The site on this Myb-like domain-containing protein from leotiomyceta poses a mixed chemical problem. Lysines and arginines from its loops and helices lie among small polar and hydrophobic residues, so a partner has to accommodate both charge and nonpolar surface. The partner here is an 86-residue minibinder. All structures and binding changes below are a model's predictions, not observations.

Target sequence: MSSGVGGAPSVVGQVGMPAPAPRPRGPKLKFTPEDDALLIDLKENKSLTWKQIADFFPGRSSGTLQVRYCTKLKAKTTQWTDETDQKLRTALQDYENEKWRYVSNKVGPGFTPQACRERAAQLSGELPEEVGAEEGL

Starting binder: NEDYENIFENMGLLLKTLRGAIELLDPDAVEDVIEAIVVYSRNGPISKRDLYRLRRLLRRFRRKIDPDDEDYMEAYRELKQIIRRN

Here is the predicted structure of the unmutated complex.
Amino acid sequence: MSSGVGGAPSVVGQVGMPAPAPRPRGPKLKFTPEDDALLIDLKENKSLTWKQIADFFPGRSSGTLQVRYCTKLKAKTTQWTDETDQKLRTALQDYENEKWRYVSNKVGPGFTPQACRERAAQLSGELPEEVGAEEGL
Amino acid sequence: NEDYENIFENMGLLLKTLRGAIELLDPDAVEDVIEAIVVYSRNGPISKRDLYRLRRLLRRFRRKIDPDDEDYMEAYRELKQIIRRN
Repeated sequence: MSSGVGGAPSVVGQVGMPAPAPRPRGPKLKFTPEDDALLIDLKENKSLTWKQIADFFPGRSSGTLQVRYCTKLKAKTTQWTDETDQKLRTALQDYENEKWRYVSNKVGPGFTPQACRERAAQLSGELPEEVGAEEGL
Repeated sequence: NEDYENIFENMGLLLKTLRGAIELLDPDAVEDVIEAIVVYSRNGPISKRDLYRLRRLLRRFRRKIDPDDEDYMEAYRELKQIIRRN
């Protein structure tokens, strides 16, 4: 009779393992920064399964711990490609154009977005007041 | 490329997890699952069958929570909103 062998035993209390999270005090569960740090440690440093990790969190399930980690805690790596660089440049240009339309409306009739942009650059010292510098629209 | 834990492509796992979060009365977990569902929906529309399952879970959540507790009601409203947008 090999009872318990098919259900992997808990690793709680083993050498090198952190203490489990405290039992929640009420029916409503809240993740604390300490809970999040423990979850990260168990997953990233101890390489435990979600079922083993759940043994460290009384009152929580392996599924909710997995979703918390994947949505909030797992570090994300940004991969920039030529395509995404170009999308970024385009979005920044579109926003810049919208900014100067908004500014022009605030300054009033007769002050185009282009004029406001050029004058703002002059006032900041980035463009000479003779405005002979650039054709770059 | 061995991402065997890609929850953002697995609505079945998200629905099972949402049901569990509702049974545990865990509003943080409900909100976490909602964020995962938002990511899922960016990759394609949520099926009519899965939207039906979400509506059933919304009704179950409403019956279990105290309407005077704002943490639960905020999570409930967020779940309702994701369903309405899809």

Mutations always refer to the binder. Each variant is compared with the parent sequence, the best design up to that point.

## Variant 1

Problem: Binder I7 rests against target Q66, V67 and C70. Binder D32 forms salt bridges with target R68 and K72, and binder E35 also pairs with K72. What does I7V+D32A+E35Y do?

Solution: The calculation strongly disfavors it and finds no reliable bound arrangement. Removing both carboxylates near target K72 may be costly, but the three mutations cannot be separated.

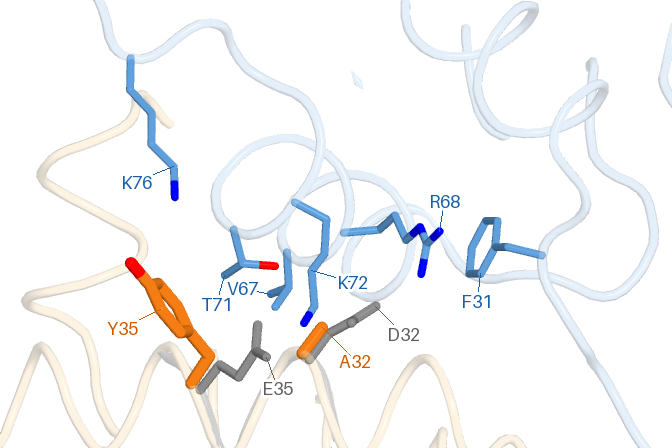
D32A and E35Y near target R68, T71 and K72, with old side chains gray, new ones orange and target residues blue. These views use one predicted model apiece and draw its polar contacts as dashes; the description keeps to bonds found in a majority of the models.

## Variant 2

Problem: Binder D26, D32 and D71 pair with target R60, R68/K72 and K28/K30, respectively. How does D26M+D32M+D71Y fare?

Solution: It is strongly disfavored, and its placement is uncertain. Methionine and tyrosine offer nonpolar surface but no negative charge, which probably leaves the target's basic side chains poorly compensated.

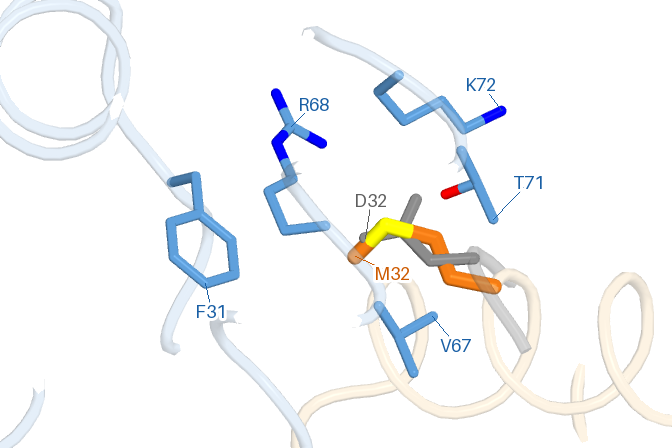
D32M beside target V67, R68 and K72.

## Variant 3

Problem: Binder I7 and V33 both touch target V67, while binder D69 pairs with target K28. What follows from I7L+V33F+D69Y?

Solution: The calculation goes heavily against it, yielding no trustworthy complex. Altered shapes around target V67 or the missing charge near K28 could be responsible.

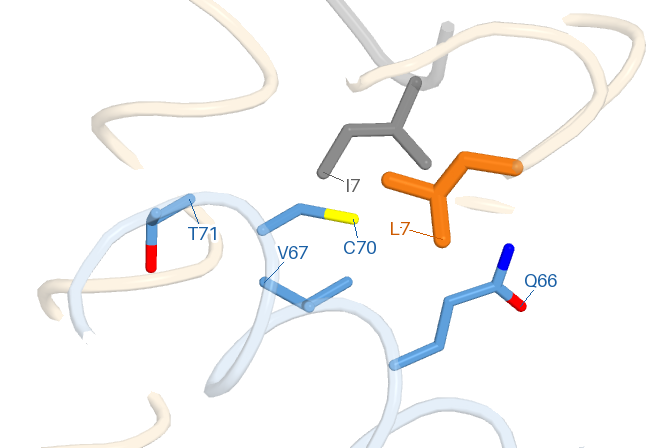
I7L beside target Q66, V67 and C70.

## Variant 4

Problem: Binder I7 covers target Q66, V67 and C70, binder A21 grazes target T64, and binder V33 meets V67. What is expected of I7T+A21E+V33W?

Solution: This variant is strongly disfavored. Binder E21 hydrogen-bonds to target S61 and binder W33 still meets V67, but binder T7 only brushes Q66. The unchanged binder T17 also loses target G63, T64 and V67. The new hydrogen bond apparently cannot offset that lost packing.

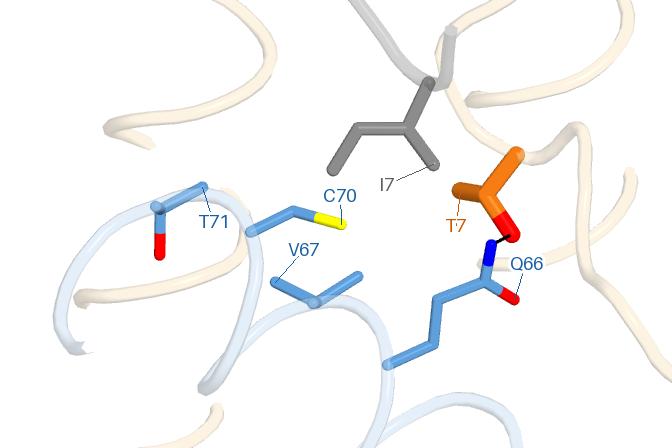
I7T beside target Q66, V67 and C70.

## Variant 5

Problem: Binder F8 lies against target C70 and T71, binder A21 is just within reach of target T64, and binder D71 pairs with target K28 and K30. How does F8A+A21V+D71Y compare?

Solution: It is heavily disfavored, with no dependable docking. Giving up an aromatic ring and a carboxylate may weaken separate parts of the interface at once.

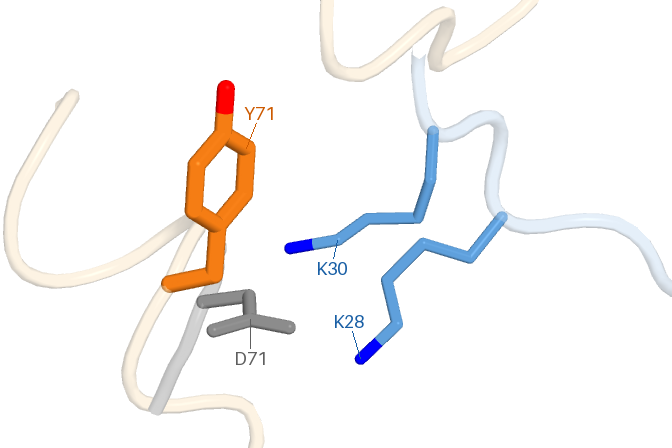
D71Y near target K28 and K30, with the variant overlaid on the parent's pose.

## Variant 6

Problem: Binder L13 and A21 lightly touch target Q66 and T64, respectively, and binder Y72 leans on target K28. What happens with L13Y+A21I+Y72F?

Solution: The calculation strongly disfavors it. Binder Y13 lies against target Q66 and hydrogen-bonds to it, binder I21 meets target T64, and binder F72 keeps K28. However, binder T17 and A29 lose T64, and binder D28 stops packing against target F31. Added bulk on helix 1 may displace existing contacts.

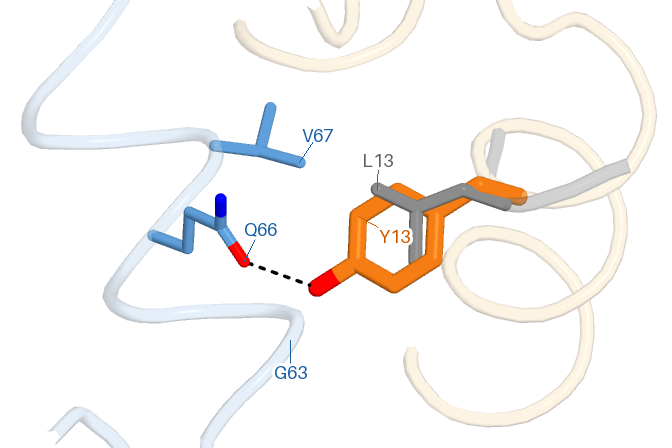
L13Y near target G63, Q66 and V67.

## Variant 7

Problem: Binder I7 sits on target Q66, V67 and C70. Binder P27 and D69 both touch target K28, D69 through a salt bridge. What does I7M+P27Q+D69W do?

Solution: It is disfavored by a wide margin, and the model cannot place it with confidence. Two of the mutations alter the surroundings of target K28, while flexible methionine may fit less snugly than isoleucine.

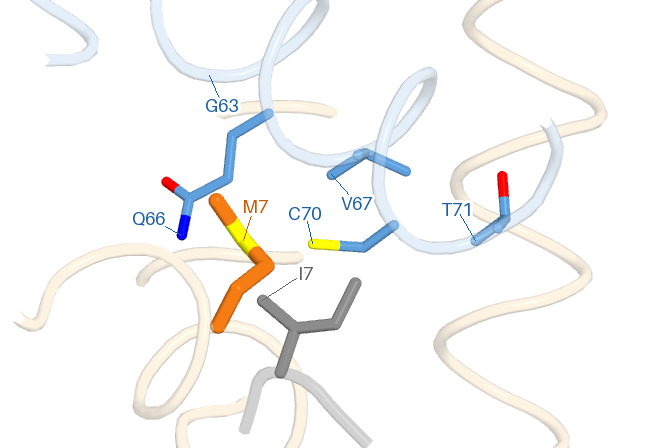
I7M near target Q66, V67 and C70.

## Variant 8

Problem: Binder D26 pairs with target R60, binder D32 pairs with target R68 and K72, and binder V33 touches target V67. How does D26P+D32Q+V33A fare?

Solution: The calculation strongly disfavors it and settles on no credible complex. Glutamine is polar but cannot form a salt bridge, so lost charge is a plausible cause. Proline's backbone restriction and alanine's smaller surface may contribute.

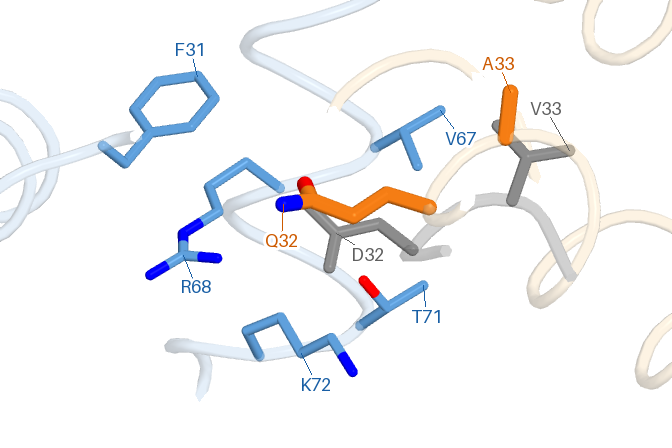
D32Q and V33A near target V67, R68 and K72.

## Variant 9

Problem: Binder A21 skims target T64, binder D26 touches target L29 and pairs with R60, and binder E35 pairs with target K72. What follows from A21G+D26S+E35S?

Solution: The result is strongly disfavored. Binder S26 stays against target L29 and hydrogen-bonds to its backbone, and binder S35 touches target T71. Binder G21 makes no lasting contact, and binder A29 loses target T64. The missing salt bridges may matter, and glycine may loosen helix 1.

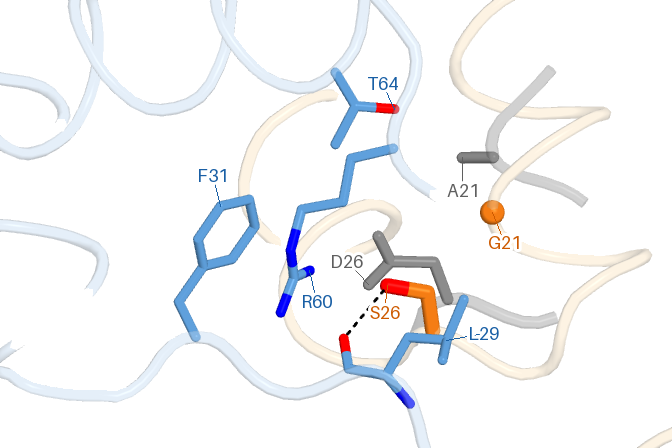
D26S and A21G near target L29, R60 and T64.

## Variant 10

Problem: Binder E5 and D69 pair with target K43 and K28, respectively. Binder L24 sits loosely by target P27, L29, G59 and R60. What is expected of E5M+L24A+D69I?

Solution: It is disfavored, though less severely than the preceding variants. Binder M5 only grazes target Q66, binder A24 target P27 and L29, and binder I69 target K28. Binder D71 loses its salt bridge to target K30, and binder D28 its packing against target F31. Weaker charge pairing probably contributes.

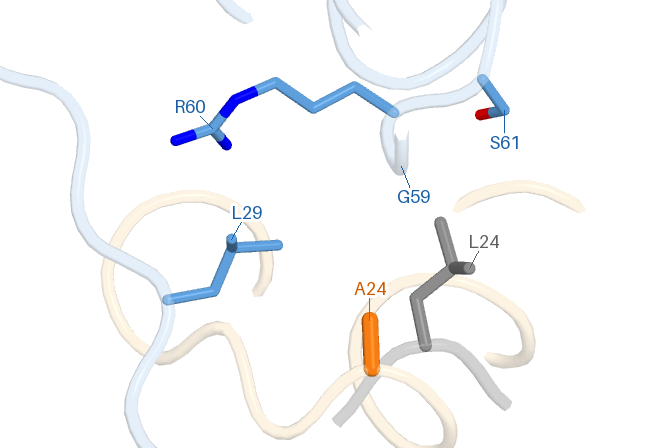
L24A near target L29, G59 and R60.

## Variant 11

Problem: Binder E5 pairs with target K43, binder F8 covers target C70 and T71, and binder L14 brushes target V67. How does E5R+F8Q+L14M compare?

Solution: The calculation comes down strongly against it. Binder R5 and M14 hold no consistent contact, and binder Q8 hardly reaches target T71. Binder I7 loses target C70, and binder P27 loses target K28. The ring at position 8 may help seat its loop, and arginine is an unlikely partner for target K43.

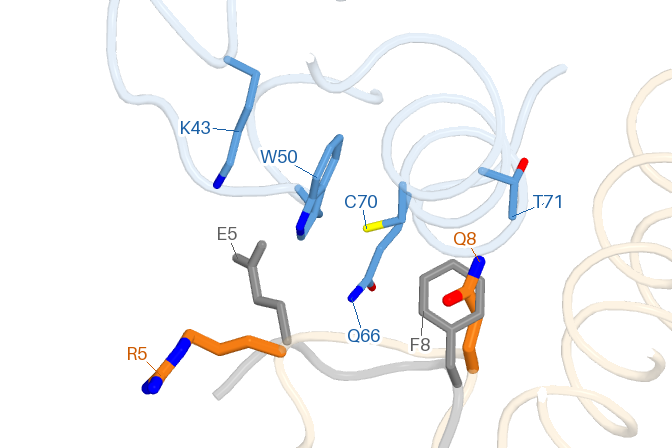
F8Q and E5R near target K43, C70 and T71.

## Variant 12

Problem: Binder T17 fits against target G63, T64 and V67. Binder L24 and D26 lie by target L29 and R60, with D26 forming a salt bridge to R60. What does T17W+L24M+D26W do?

Solution: It is strongly disfavored. Binder W17 meets target G63, Q66 and V67, while binder W26 spreads over target L29, G59, R60 and T64. Binder M24 has no stable contact, and binder I7 loses Q66. Broad aromatic coverage seems a poor exchange for the salt bridge and the original fit.

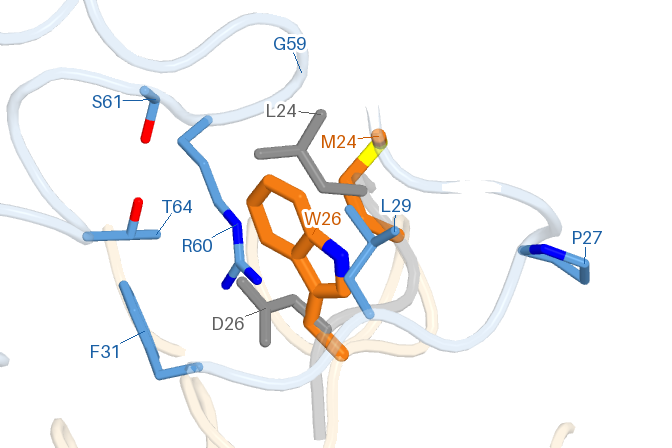
D26W and L24M near target L29, G59, R60 and T64.

## Variant 13

Problem: Binder F8 rests on target C70 and T71, binder L24 lightly touches target P27, L29, G59 and R60, and binder E35 pairs with target K72. What happens with F8Y+L24N+E35Y?

Solution: The calculation favors it, and it becomes the parent sequence. Binder Y8 keeps target T71 and hydrogen-bonds to the backbone of C70. Binder N24 hydrogen-bonds to the backbone of target G59, and binder Y35 lies against T71. The backbone hydrogen bonds may explain the gain, although no mutation is isolated. The salt bridge from position 35 is evidently dispensable here.

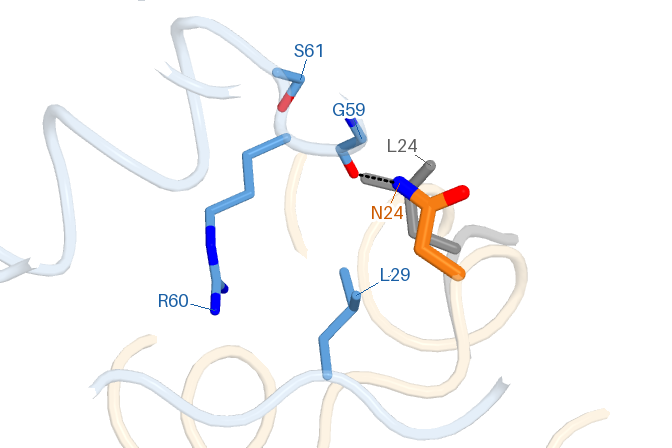
L24N near target L29, G59 and R60.

## Variant 14

Problem: In the new parent, binder T17 meets target G63, T64 and V67, binder D26 pairs with target R60, and binder Y72 touches target K28. How does T17M+D26M+Y72S fare?

Solution: It is heavily disfavored, with no reliable binding geometry. Losing a compact side chain, a charge and a ring could each contribute. Every replacement of binder D26 has appeared in a disfavored variant.

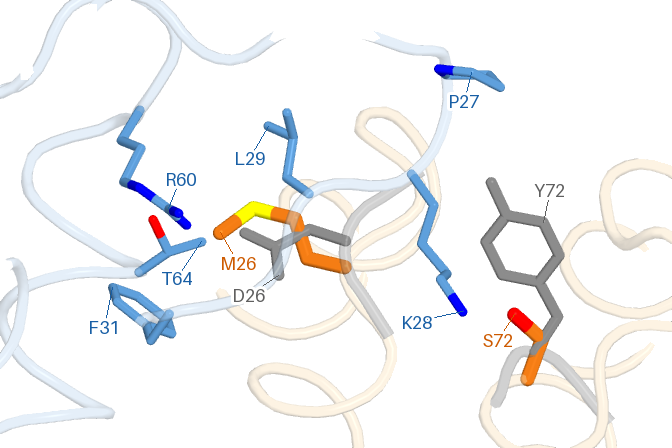
D26M and Y72S near target K28, L29 and R60.

## Variant 15

Problem: Binder D3 and V33 graze target W50 and V67, respectively, while binder D32 pairs with target R68 and K72. What follows from D3Y+D32L+V33L?

Solution: The calculation strongly disfavors it and leaves its position uncertain. Leucine resembles aspartate in shape but lacks its charge, which again suggests that target R68 and K72 need an acidic partner.

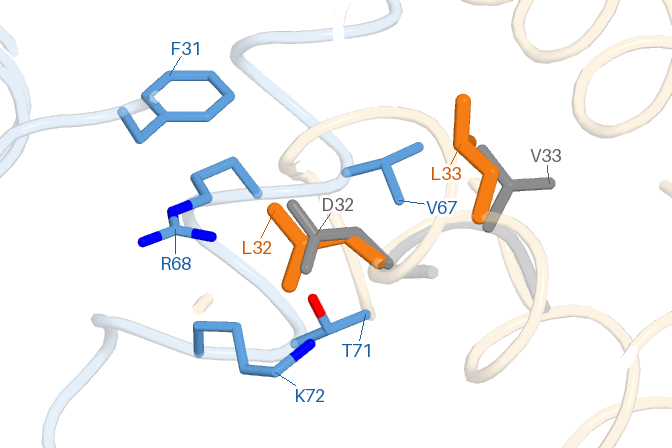
D32L and V33L near target V67, R68 and K72, with the variant overlaid on the parent's pose.

## Variant 16

Problem: Binder Y35 touches target T71, binder R62 has no persistent target contact, and binder Y72 leans on target K28. What is expected of Y35S+R62K+Y72F?

Solution: This variant is favored and becomes the parent sequence. Binder S35 keeps target T71 and adds a hydrogen bond to K72. Binder F72 stays against target K28, binder D71 gains packing there, and binder K62 remains uninvolved. Binder N24 loses its hydrogen bond to target G59. The serine's new bond may help, but S35 and F72 also appeared in disfavored variants 9 and 6, so the accompanying mutations matter.

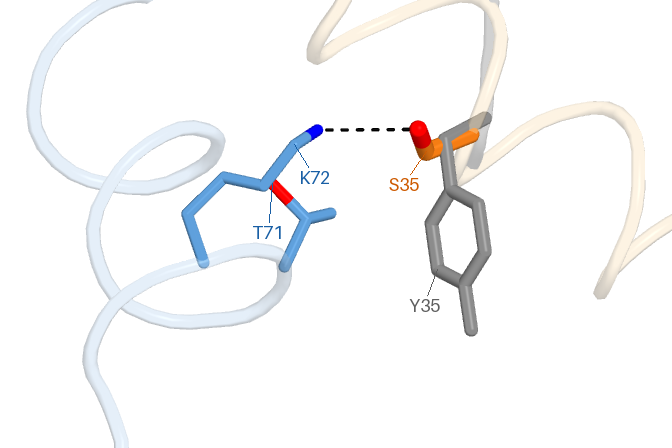
Y35S beside target T71 and K72.

## Variant 17

Problem: Binder I7 covers target Q66, V67 and C70, binder D32 pairs with target R68 and K72, and binder D71 pairs with target K28. How does I7V+D32E+D71S compare?

Solution: It is strongly disfavored. Binder V7 keeps the same partners and binder V33 gains target V67. Binder E32 touches both basic residues but pairs only with R68, and binder S71 scarcely reaches K28. The salt bridge between binder D3 and target K43 disappears, as does packing of binder L25 and P27 against target P27 and K28, respectively. Side-chain length at position 32 may matter alongside charge, though D71S confounds the comparison.

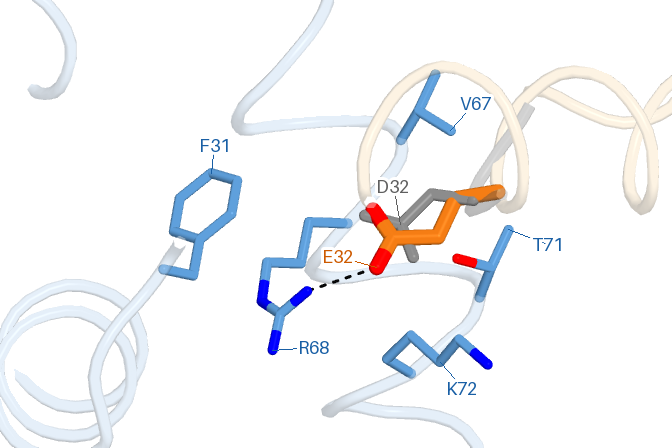
D32E beside target R68 and K72.

## Variant 18

Problem: Binder I7 meets target Q66, V67 and C70. Binder Y8 touches target T71 and hydrogen-bonds to the backbone of C70, and binder F72 rests on target K28. What does I7W+Y8L+F72D do?

Solution: The calculation disfavors it by a large margin. Binder W7 shifts to target G63 and Q66, and binder L8 touches C70 without the hydrogen bond. Binder D72 gains a salt bridge to K28, and binder A29 meets target T64. However, binder D3, P27 and D28 lose their respective pairing with target K43 and packing against K28 and F31. The disturbed fit probably outweighs the added charge.

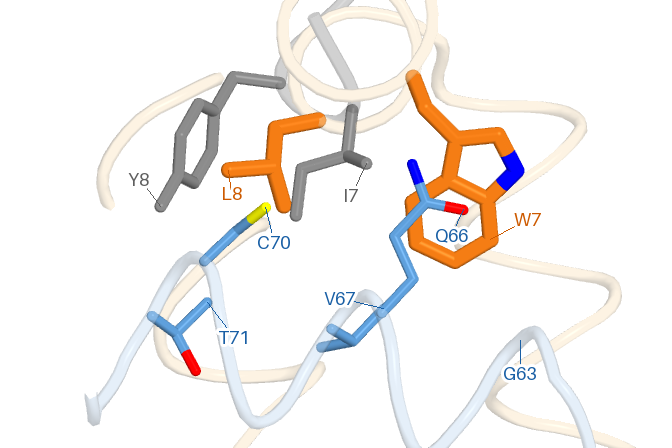
I7W and Y8L near target G63, Q66, C70 and T71.

## What the target wants

The best design is variant 16, which carries F8Y+L24N+E35S+R62K+Y72F relative to the start. The calculation favors it over the starting binder and models its interface confidently.

Final binder: NEDYENIYENMGLLLKTLRGAIENLDPDAVEDVISAIVVYSRNGPISKRDLYRLRRLLRRFKRKIDPDDEDFMEAYRELKQIIRRN

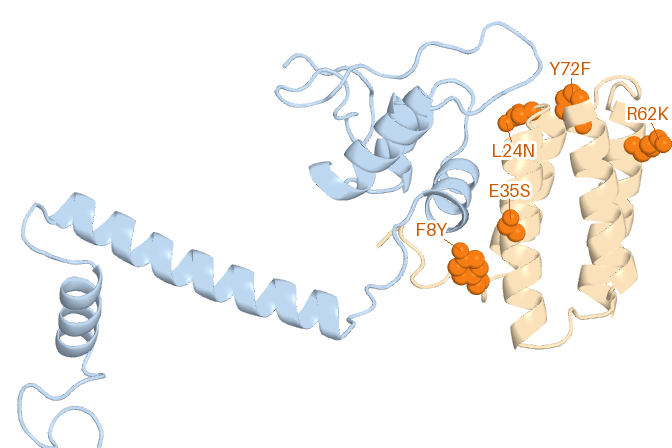
The final complex, with the target pale blue, the binder pale orange and side chains that differ from the start as orange spheres.

Because mutations always came in groups, preferences at single positions are inferences. The predictions favor acidic side chains facing the target's basic ones: binder D32 at target R68 and K72, D26 at R60, D69 and D71 at K28, and D3 at K43. Binder P27 and an aromatic ring at position 72 also flank target K28, while binder L25 and D28 hydrogen-bond to the backbone of target L29 and F31.

Along the target helix from G63 to K72, the predictions favor binder isoleucine at 7, compact threonine at 17, tyrosine at 8 to reach the backbone of target C70, and serine at 35 to hydrogen-bond with target K72. They count against replacing the aspartates at 26, 32, 69 and 71, reshaping position 7, removing the ring at 8, or adding bulk at 17, 21 and 33. New contacts tend to be disfavored when they come at the expense of the existing fit.